The target was an XRE-family HTH domain DNA-binding transcriptional regulator from Staphylococcaceae.

Target sequence: MESFSNSKLKSNLSIILYHFRIEYNLTRKAMASILSISLNALTSIENGKSTPTLETLYKYALNFDTTISKIIERAENYE

Starting antibody Fv, with the heavy and light chains each numbered sequentially: VH: QVQLQESGAEVMKPGASVKISCKATGYSFIDLSMEWMKQRPGGGLEYIGEIITILGVAYYNEKFKGKATFTADTSSNTAYMQLSSLTSEDSAVYYCARGASGGRYWGQGTTLTVSS VL: DIELTQSPATLSVTPGDSVSLSCRASQSVWRDLHWYQQKSHEPPRLLIKYISIRDSGIPSRFSGSGSGTDFTLSINSVETEDFGMYFCGQDYGENVTFGGGTKLEIK

Co-folded model of the target and the binder:
Amino acid sequence: MESFSNSKLKSNLSIILYHFRIEYNLTRKAMASILSISLNALTSIENGKSTPTLETLYKYALNFDTTISKIIERAENYE
Amino acid sequence: QVQLQESGAEVMKPGASVKISCKATGYSFIDLSMEWMKQRPGGGLEYIGEIITILGVAYYNEKFKGKATFTADTSSNTAYMQLSSLTSEDSAVYYCARGASGGRYWGQGTTLTVSS
Amino acid sequence: DIELTQSPATLSVTPGDSVSLSCRASQSVWRDLHWYQQKSHEPPRLLIKYISIRDSGIPSRFSGSGSGTDFTLSINSVETEDFGMYFCGQDYGENVTFGGGTKLEIK
């Protein structure tokens, strides 16, 4: 069974969320406003310095017609 | 086809105000922000700020606070920038740009000349 | 604001030459470094986004590389249509900023 470290998941999640925003052609200011979080918070999430809260992941899911489970699945499967 | 059409060139006197328009076609206007840039003679590019069109919320570079005001009309897919209290330092080409990351698509530019 | 310093200011080359343009940031801009081409009397055109991703329709002779603070735009076998100004820009910081540009001109 292949193990998946917490730091790997955090790194993959930052990459997935970064690419998610650029696929929608959103600036960080626009995304932060849509998610109702600060620009600094978004930047830290996307550069891997912080992990998004469950509430923040829910806001991604709600605003972009997806689910927290799909976001996490993409992060777990990212190579 | 994505297009950003800006209003035509302007010649203004010091102290006046001007409103530059940027009409977007070929994409969903409310899904993206609109950014505004200034390019003076000599080529330097400056970011003025952006408006998040779905929310109507504007962000301004501190250098342009009080100079520029952004609005957007989602019914006509048009963004506006008003420049107030014009001086010769405001003479430049002004671009609207849409999309993430320093603007993916740029309007044709609006030349503003401020002279007495 | 994050300052971007481009070098050289001018590159004079013959079509067919390969060139590299440098952009250095005053602090890390992560992956948020983009390259633009601007020809006389035209708006800037996006060439490379996020360090190394060519925008749609950009010829493969253009490539980008670098990380953090040091970035390079490479043009393999310059063609006559490539002459003009090249800017780097970043949107990692609170304000978008641009380099002063590199003029690519025919020798």

All structures and binding effects described here came from computation, and none was measured.

The first mutant changed L to S at position 32 of the heavy chain, in CDR-H1, where the leucine had rested against target N25. The predicted effect was negative, and the starting design remained the baseline. The serine only grazed target N25 and L26. A side chain this short and polar probably could not cover the surface that the leucine had covered.

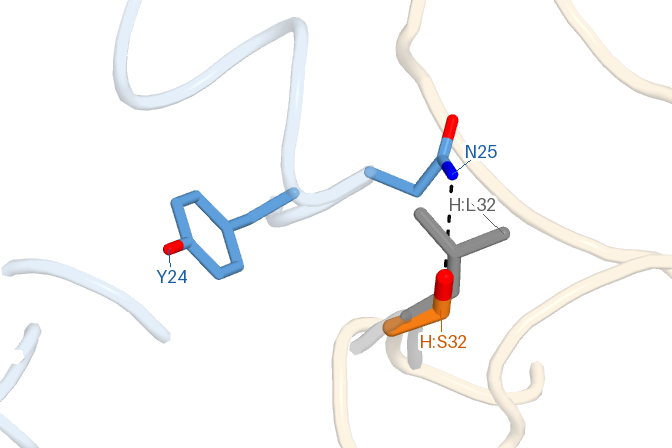
Heavy L to S at position 32 near target Y24 and N25, with the old binder laid onto the new pose; in the close-ups, the old side chain is gray, the new one orange and target residues blue. Here and below, any dashes link polar atoms that lie close in one sampled model; the description keeps to bonds found in a majority of the models.

The second mutant had D to S at position 32 of the light chain, in CDR-L1. The aspartate had lain against target Y18, hydrogen-bonded to it and formed a salt bridge with target R28. This edit was predicted to be strongly deleterious and was dropped. The model could no longer place the antibody on the target with confidence. Serine can form hydrogen bonds, but it lacks the charge and reach of a carboxylate, which were probably needed to engage the tyrosine and the arginine together.

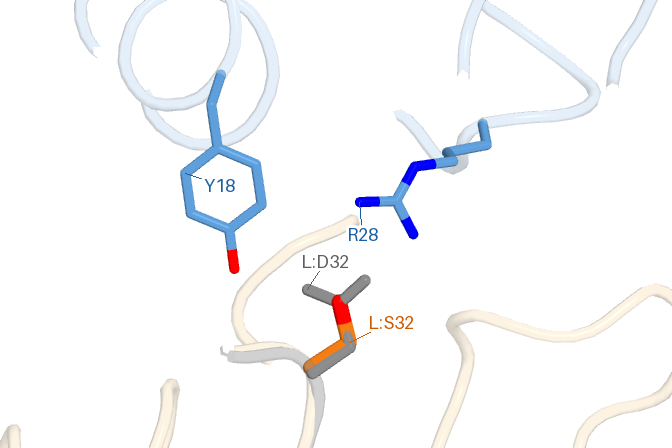
Light D to S at position 32, laid onto the earlier design's pose, with target Y18 and R28.

Three edits came together next: D to L at heavy position 31, R to Y at heavy position 98, and D to W at light position 91. The old residues had made only glancing contact, with target L26, N25 and R28 respectively. The combination was predicted to be neutral, so the baseline stood. Heavy Y98 settled against target N25, light W91 brushed target T27 and R28, and heavy L31 found no lasting partner. Elsewhere, heavy L32 moved from target N25 to L26, heavy L55 reached target I34, and light D32 lost its hydrogen bond to target Y18. Gains and losses may have cancelled, but the effects of the individual edits could not be separated.

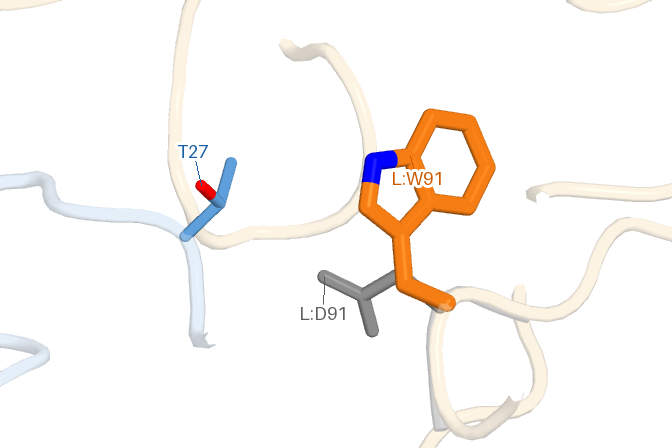
Light D to W at position 91, shown with target T27.

In CDR-H2, a mutant changed I to Q at heavy position 52, where the isoleucine had sat against target A30. By the model, it was far less likely to bind, and it was set aside. No reliable binding arrangement emerged. An alanine side chain offers only a methyl group, which suits a compact nonpolar neighbor, and a glutamine amide pressed against it would probably have lost water without gaining a hydrogen bond.

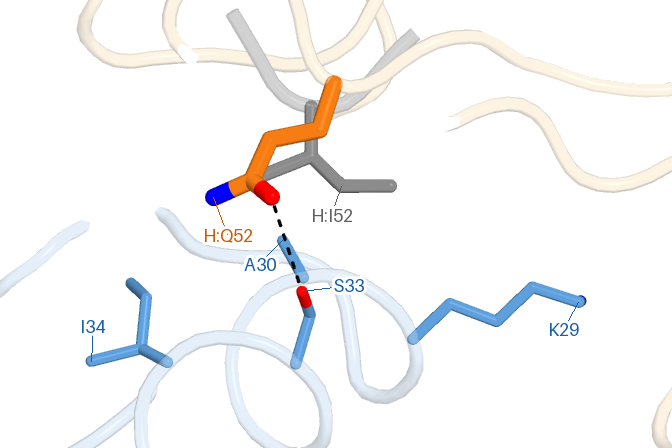
Heavy I to Q at position 52, beside target K29, A30, S33 and I34.

Another mutant combined I to W at heavy position 52, R to D at heavy position 104, and D to F at light position 32. Heavy I52 had contacted target A30, heavy R104 had made no consistent contact, and light D32 had held target Y18 and R28. Together the edits were expected to hurt badly, and none was kept. The placement of the antibody became uncertain. Losing the light-chain carboxylate had already been costly by itself and may have been enough here. Tryptophan might also have crowded target A30, although this mutant could not establish that.

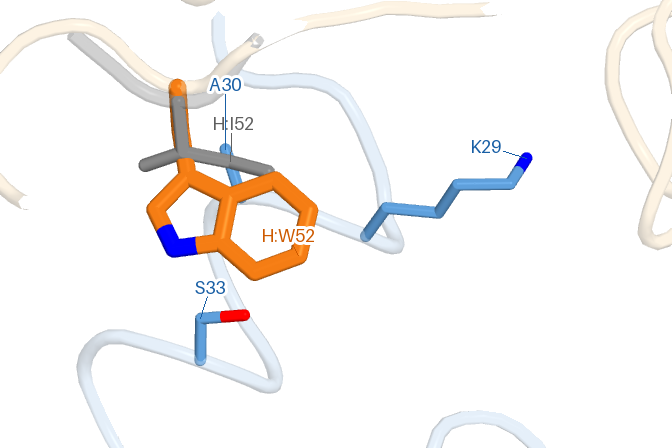
Heavy I to W at position 52, overlaid on the earlier design's pose, with target K29, A30 and S33.

In CDR-H3, the edit A to K at heavy position 100 replaced a small residue that had nestled against target N25 and L26. The predicted effect was strongly negative, leaving the baseline unchanged. The model produced no trustworthy complex from which to read contacts. One possible reason was the added positive charge, since this face of the target already carried R21, R28 and K29.

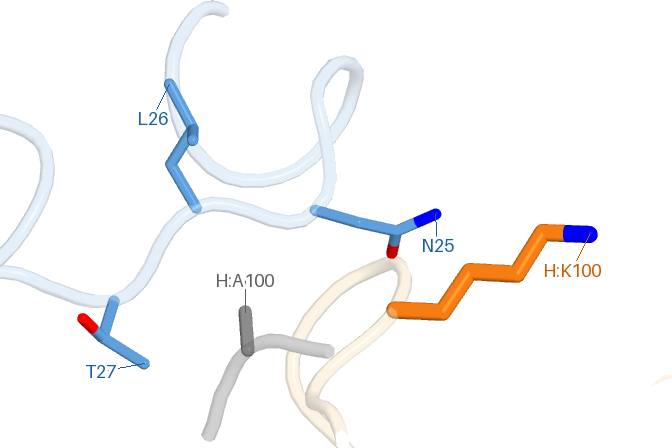
Heavy A to K at position 100, placed on the earlier design's pose, with target N25, L26 and T27.

The same alanine, with its contacts to target N25 and L26, was then changed by the edit A to H at heavy position 100. This one was predicted to be neutral and was not adopted. The histidine lay against target N25 and hydrogen-bonded to it, but gave up the contact with L26, which looked like an even trade. Since a ring was tolerated, bulk alone was unlikely to explain the lysine result.

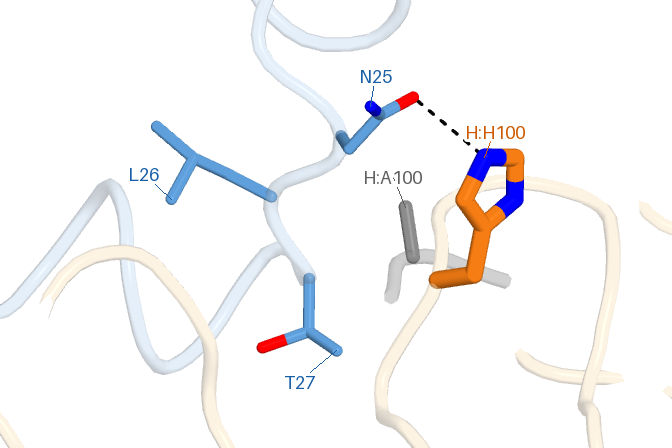
Heavy A to H at position 100, with target N25, L26 and T27.

The next mutant carried L to K at heavy position 32, L to Y at heavy position 55, and Y to R at light position 92. Heavy L32 had touched target N25, and heavy L55 had touched target S33. Light Y92, in CDR-L3, had lain against target R28 and T43 and hydrogen-bonded to target N47. The set was expected to hurt, and the baseline was retained.

Heavy K32 stayed against target N25 and added a hydrogen bond to the backbone of target Y24, while heavy Y55 covered target S33 and I34. Light R92 kept a hydrogen bond to target N47 and made a backbone hydrogen bond with target R28, but it lost T43 and brought its positive charge close to that of R28. Light Y50 also came away from target Y18. Charge repulsion may have outweighed the new hydrogen bonds, though no single edit could be blamed.

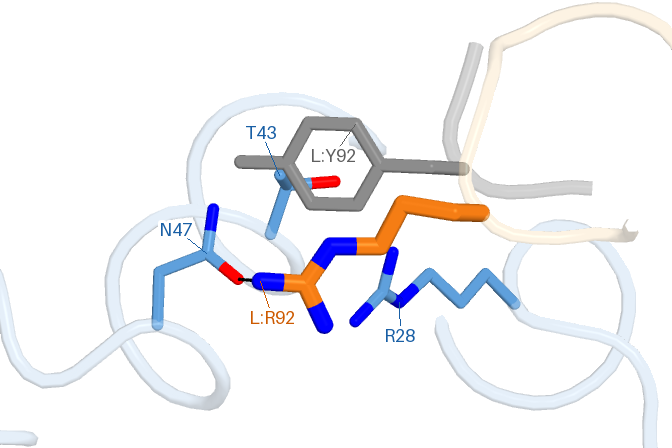
Light Y to R at position 92, with target R28, T43 and N47.

A further CDR-H3 mutant had A to Q at heavy position 100, again replacing the alanine next to target N25 and L26. By the model, it was about as likely to bind as the baseline, which stayed in place. The glutamine made no persistent contact. Heavy L32 shifted from target N25 to L26, and heavy L55 left target S33. The alanine's contacts therefore seemed dispensable. Histidine and glutamine were both tolerated, consistent with the idea that lysine's charge had been the difficulty.

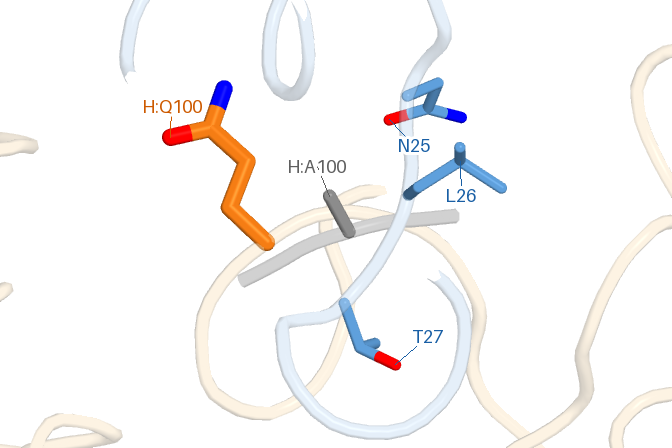
Heavy A to Q at position 100, near target N25, L26 and T27.

The following mutant joined S to D at heavy position 101, R to L at light position 31, and G to I at light position 93. Heavy S101 had skimmed target R21 and T27, light R31 had rested on target Y18, and light G93 had just reached target K29. The predicted effect was negative by a wide margin, and all three edits were discarded. The model could not settle on a bound arrangement, so contacts offered no explanation. Replacing a loop glycine with a branched residue can strain the backbone, but either of the other edits could also have been responsible.

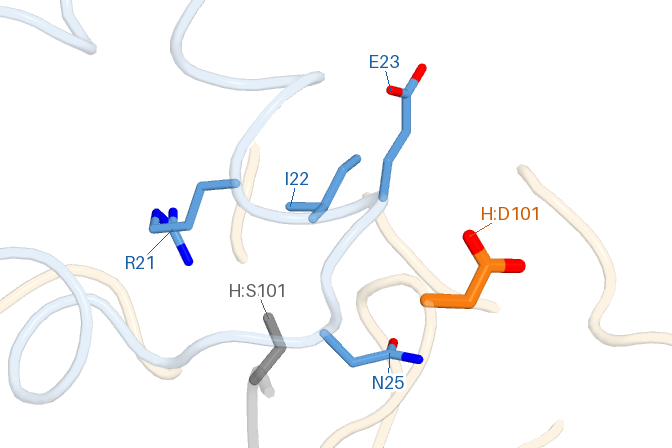
Heavy S to D at position 101, superposed on the earlier design's pose, with target R21, I22, E23 and N25.

In CDR-H1, D to F at heavy position 31 replaced an aspartate that had only brushed target L26. The edit was predicted to be beneficial, and this mutant became the baseline. The phenylalanine lay against target I34 and F64, nonpolar residues that were poor partners for a carboxylate. Leucine at this position had made no lasting contact in an earlier combination, so the larger, flat ring may have been what allowed the binder to reach them.

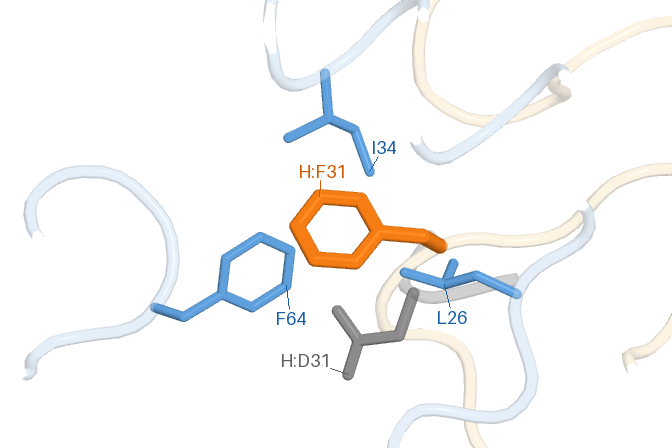
Heavy D to F at position 31, with target L26, I34 and F64.

On that baseline, a mutant changed E to Y at heavy position 50, in CDR-H2. The glutamate had hydrogen-bonded to target T27 and lain against target K29, with which it had formed a salt bridge in the starting design. This edit was expected to hurt severely and was not carried forward. No dependable complex was predicted. Tyrosine probably put a bulky neutral ring where a carboxylate had both accepted a hydrogen bond and complemented the nearby lysine.

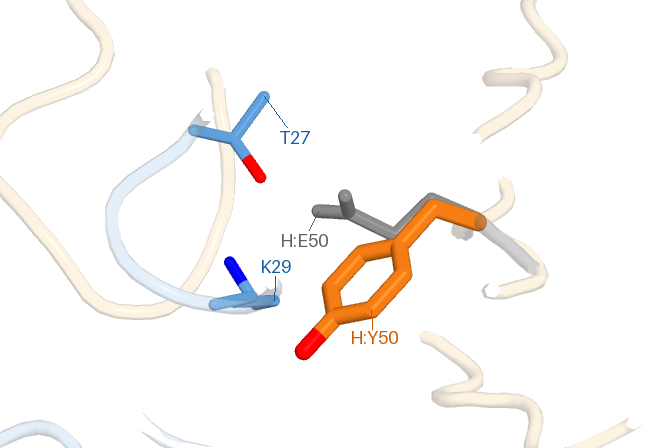
Heavy E to Y at position 50, laid onto the earlier design's pose, with target T27 and K29.

Next came T to F at heavy position 53, G to F at heavy position 99, and V to I at light position 96. Heavy G99, in CDR-H3, had made faint contact with target N25 and T27, while the other two residues had no regular contact with the target. By the model, this mutant was far more likely to bind, and the baseline took on all three edits.

Heavy F99 spread across target I22, N25, L26 and T27, and heavy S101 gained a backbone hydrogen bond with target N25. Light Y50 lost its contact with target I22. Heavy F53 and light I96 still had no consistent partner on the target. A ring filling space left empty by glycine was the most plausible source of the gain, but it was never tested alone, and the other edits could have helped shape the loops.

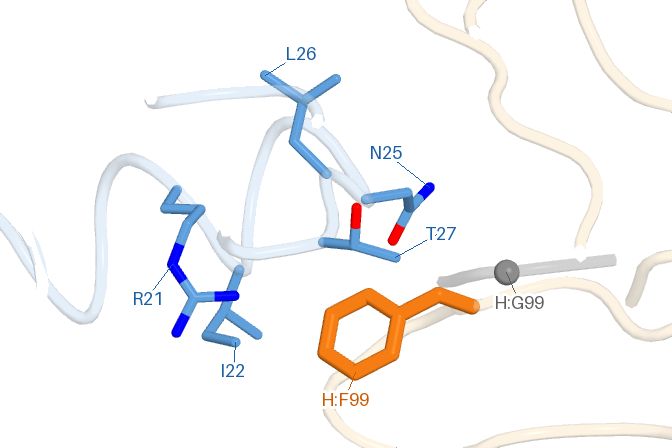
Heavy G to F at position 99, with target R21, I22, N25, L26 and T27.

A mutant then changed E to S at heavy position 35, at the end of CDR-H1, where the glutamate had made only marginal contact with target T27. It was predicted to be highly deleterious, so the glutamate stayed. The serine made no stable contact, and CDR-H3 met the target differently. Heavy F99 came off target I22, N25 and L26, while heavy A100 moved against N25 and L26, and heavy R98 hydrogen-bonded to the backbone of target N25. This suggested that the glutamate helped position the neighboring loop, a role that its own slight contact did not reveal.

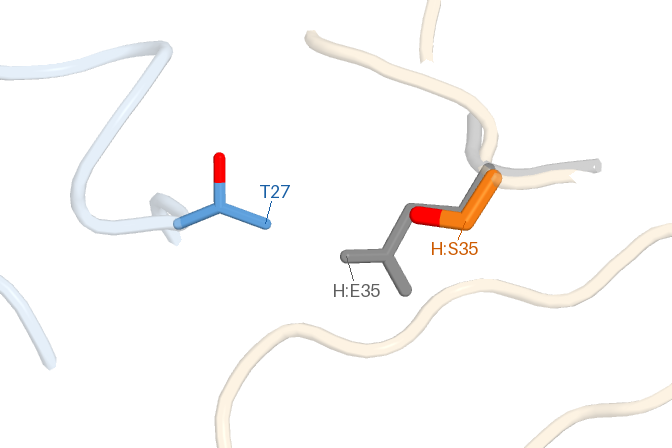
Heavy E to S at position 35, shown with target T27.

In CDR-L2, Y to M at light position 50 replaced a tyrosine that, in this baseline, lay against target Y18 and hydrogen-bonded to it. The predicted effect was positive, and the methionine joined the baseline. It contacted both target Y18 and I22, while heavy F99 gave up its contact with I22. The flexible nonpolar side chain may have fitted this patch of target helix better than a rigid ring, enough to make up for the lost hydrogen bond.

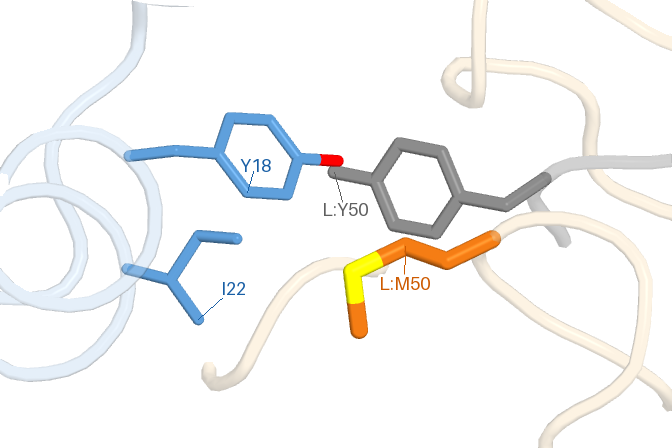
Light Y to M at position 50, with target Y18 and I22.

Another mutant had L to F at heavy position 32, where the leucine by now had no sustained contact with the target. The edit was expected neither to help nor to hurt, and the leucine was kept. The phenylalanine did not engage the target either, although neighboring heavy S33 gained a hydrogen bond to target T27. Extra bulk seemed to be tolerated here without adding useful contact.

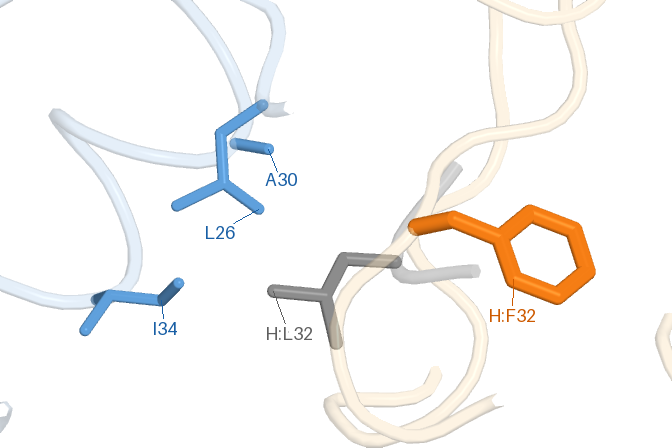
Heavy L to F at position 32, near target L26, A30 and I34.

The edit L to Y at heavy position 55, previously part of a combination, was tested by itself. The leucine had been resting against target S33 and I34. The change was predicted to be neutral, and the baseline held. Tyrosine covered the same residues, so its ring and hydroxyl apparently offered little beyond what leucine already supplied.

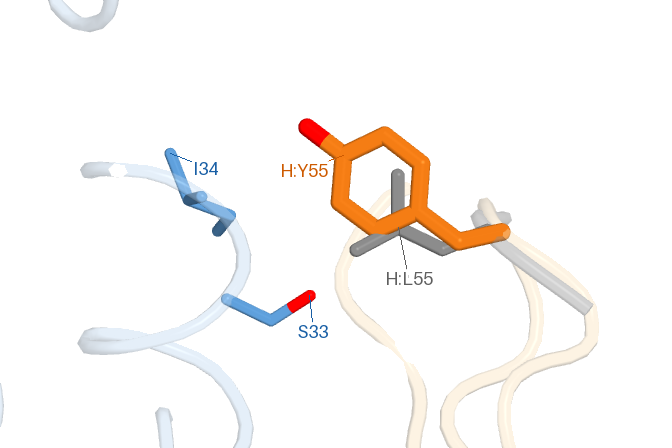
Heavy L to Y at position 55, with target S33 and I34.

A mutant with E to D at heavy position 35 shortened the side chain that had just reached target T27, while preserving its charge. It was far less likely to bind, by the model, and was rejected. The antibody could not be placed reliably. With serine and aspartate both faring poorly, negative charge alone was evidently insufficient, and the position probably needed glutamate's full reach.

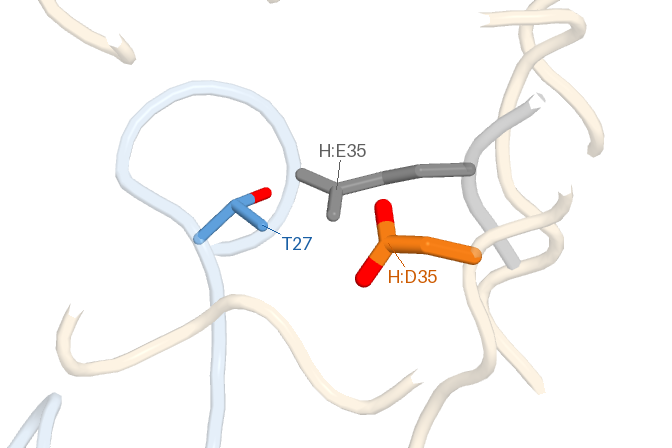
Heavy E to D at position 35, shown with target T27.

The best design overall was the baseline reached with the light-chain methionine. It carried D to F at position 31, T to F at position 53 and G to F at position 99 in the heavy chain, with Y to M at position 50 and V to I at position 96 in the light chain. By the model, it was far more likely to bind than the starting design, and its interface was predicted with confidence.

Final sequence: VH: QVQLQESGAEVMKPGASVKISCKATGYSFIFLSMEWMKQRPGGGLEYIGEIIFILGVAYYNEKFKGKATFTADTSSNTAYMQLSSLTSEDSAVYYCARFASGGRYWGQGTTLTVSS VL: DIELTQSPATLSVTPGDSVSLSCRASQSVWRDLHWYQQKSHEPPRLLIKMISIRDSGIPSRFSGSGSGTDFTLSINSVETEDFGMYFCGQDYGENITFGGGTKLEIK

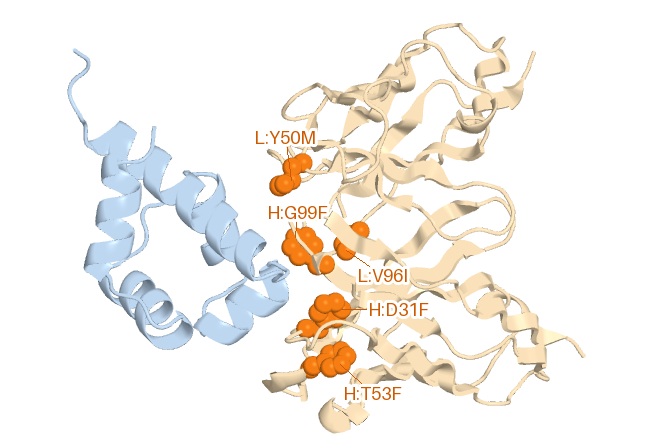
The whole final complex, with the target in pale blue, the binder in pale orange and the side chains that differ from the start as orange spheres.

Against this target, the predictions favored well-placed acidic residues together with nonpolar cover. Light D32 supplied a carboxylate for target Y18 and R28, heavy E50 supplied one at target T27 beside K29, and heavy E35 appeared to need its full length despite making little direct contact. For nonpolar cover, the predictions favored a compact isoleucine at heavy position 52 against target A30, methionine at light position 50 against target Y18 and I22, and either leucine or tyrosine at heavy position 55 against target S33 and I34. Heavy F99 covered target N25, L26 and T27, though its benefit was predicted only together with heavy F53 and light I96. Phenylalanine was also favored at heavy position 31, although its contacts with target I34 and F64 were not evident in the final model.

The rest of the modelled interface came from residues that were never varied alone. Light W30 lay against target Y18, E46 and N47, and light Y92 contacted target T43 and hydrogen-bonded to N47. Target K29 was met by heavy Y47, heavy Y59 and the backbone of light E94, while heavy S101 made a backbone hydrogen bond with target N25.

The predictions argued against removing or shortening the key acids, putting glutamine against target A30, or placing lysine at heavy position 100. Less certainly, they also disfavored a positive charge next to target R28. New hydrogen bonds or larger rings did not by themselves improve predicted binding, and added bulk seemed most useful where it reached target surface that had been left uncovered.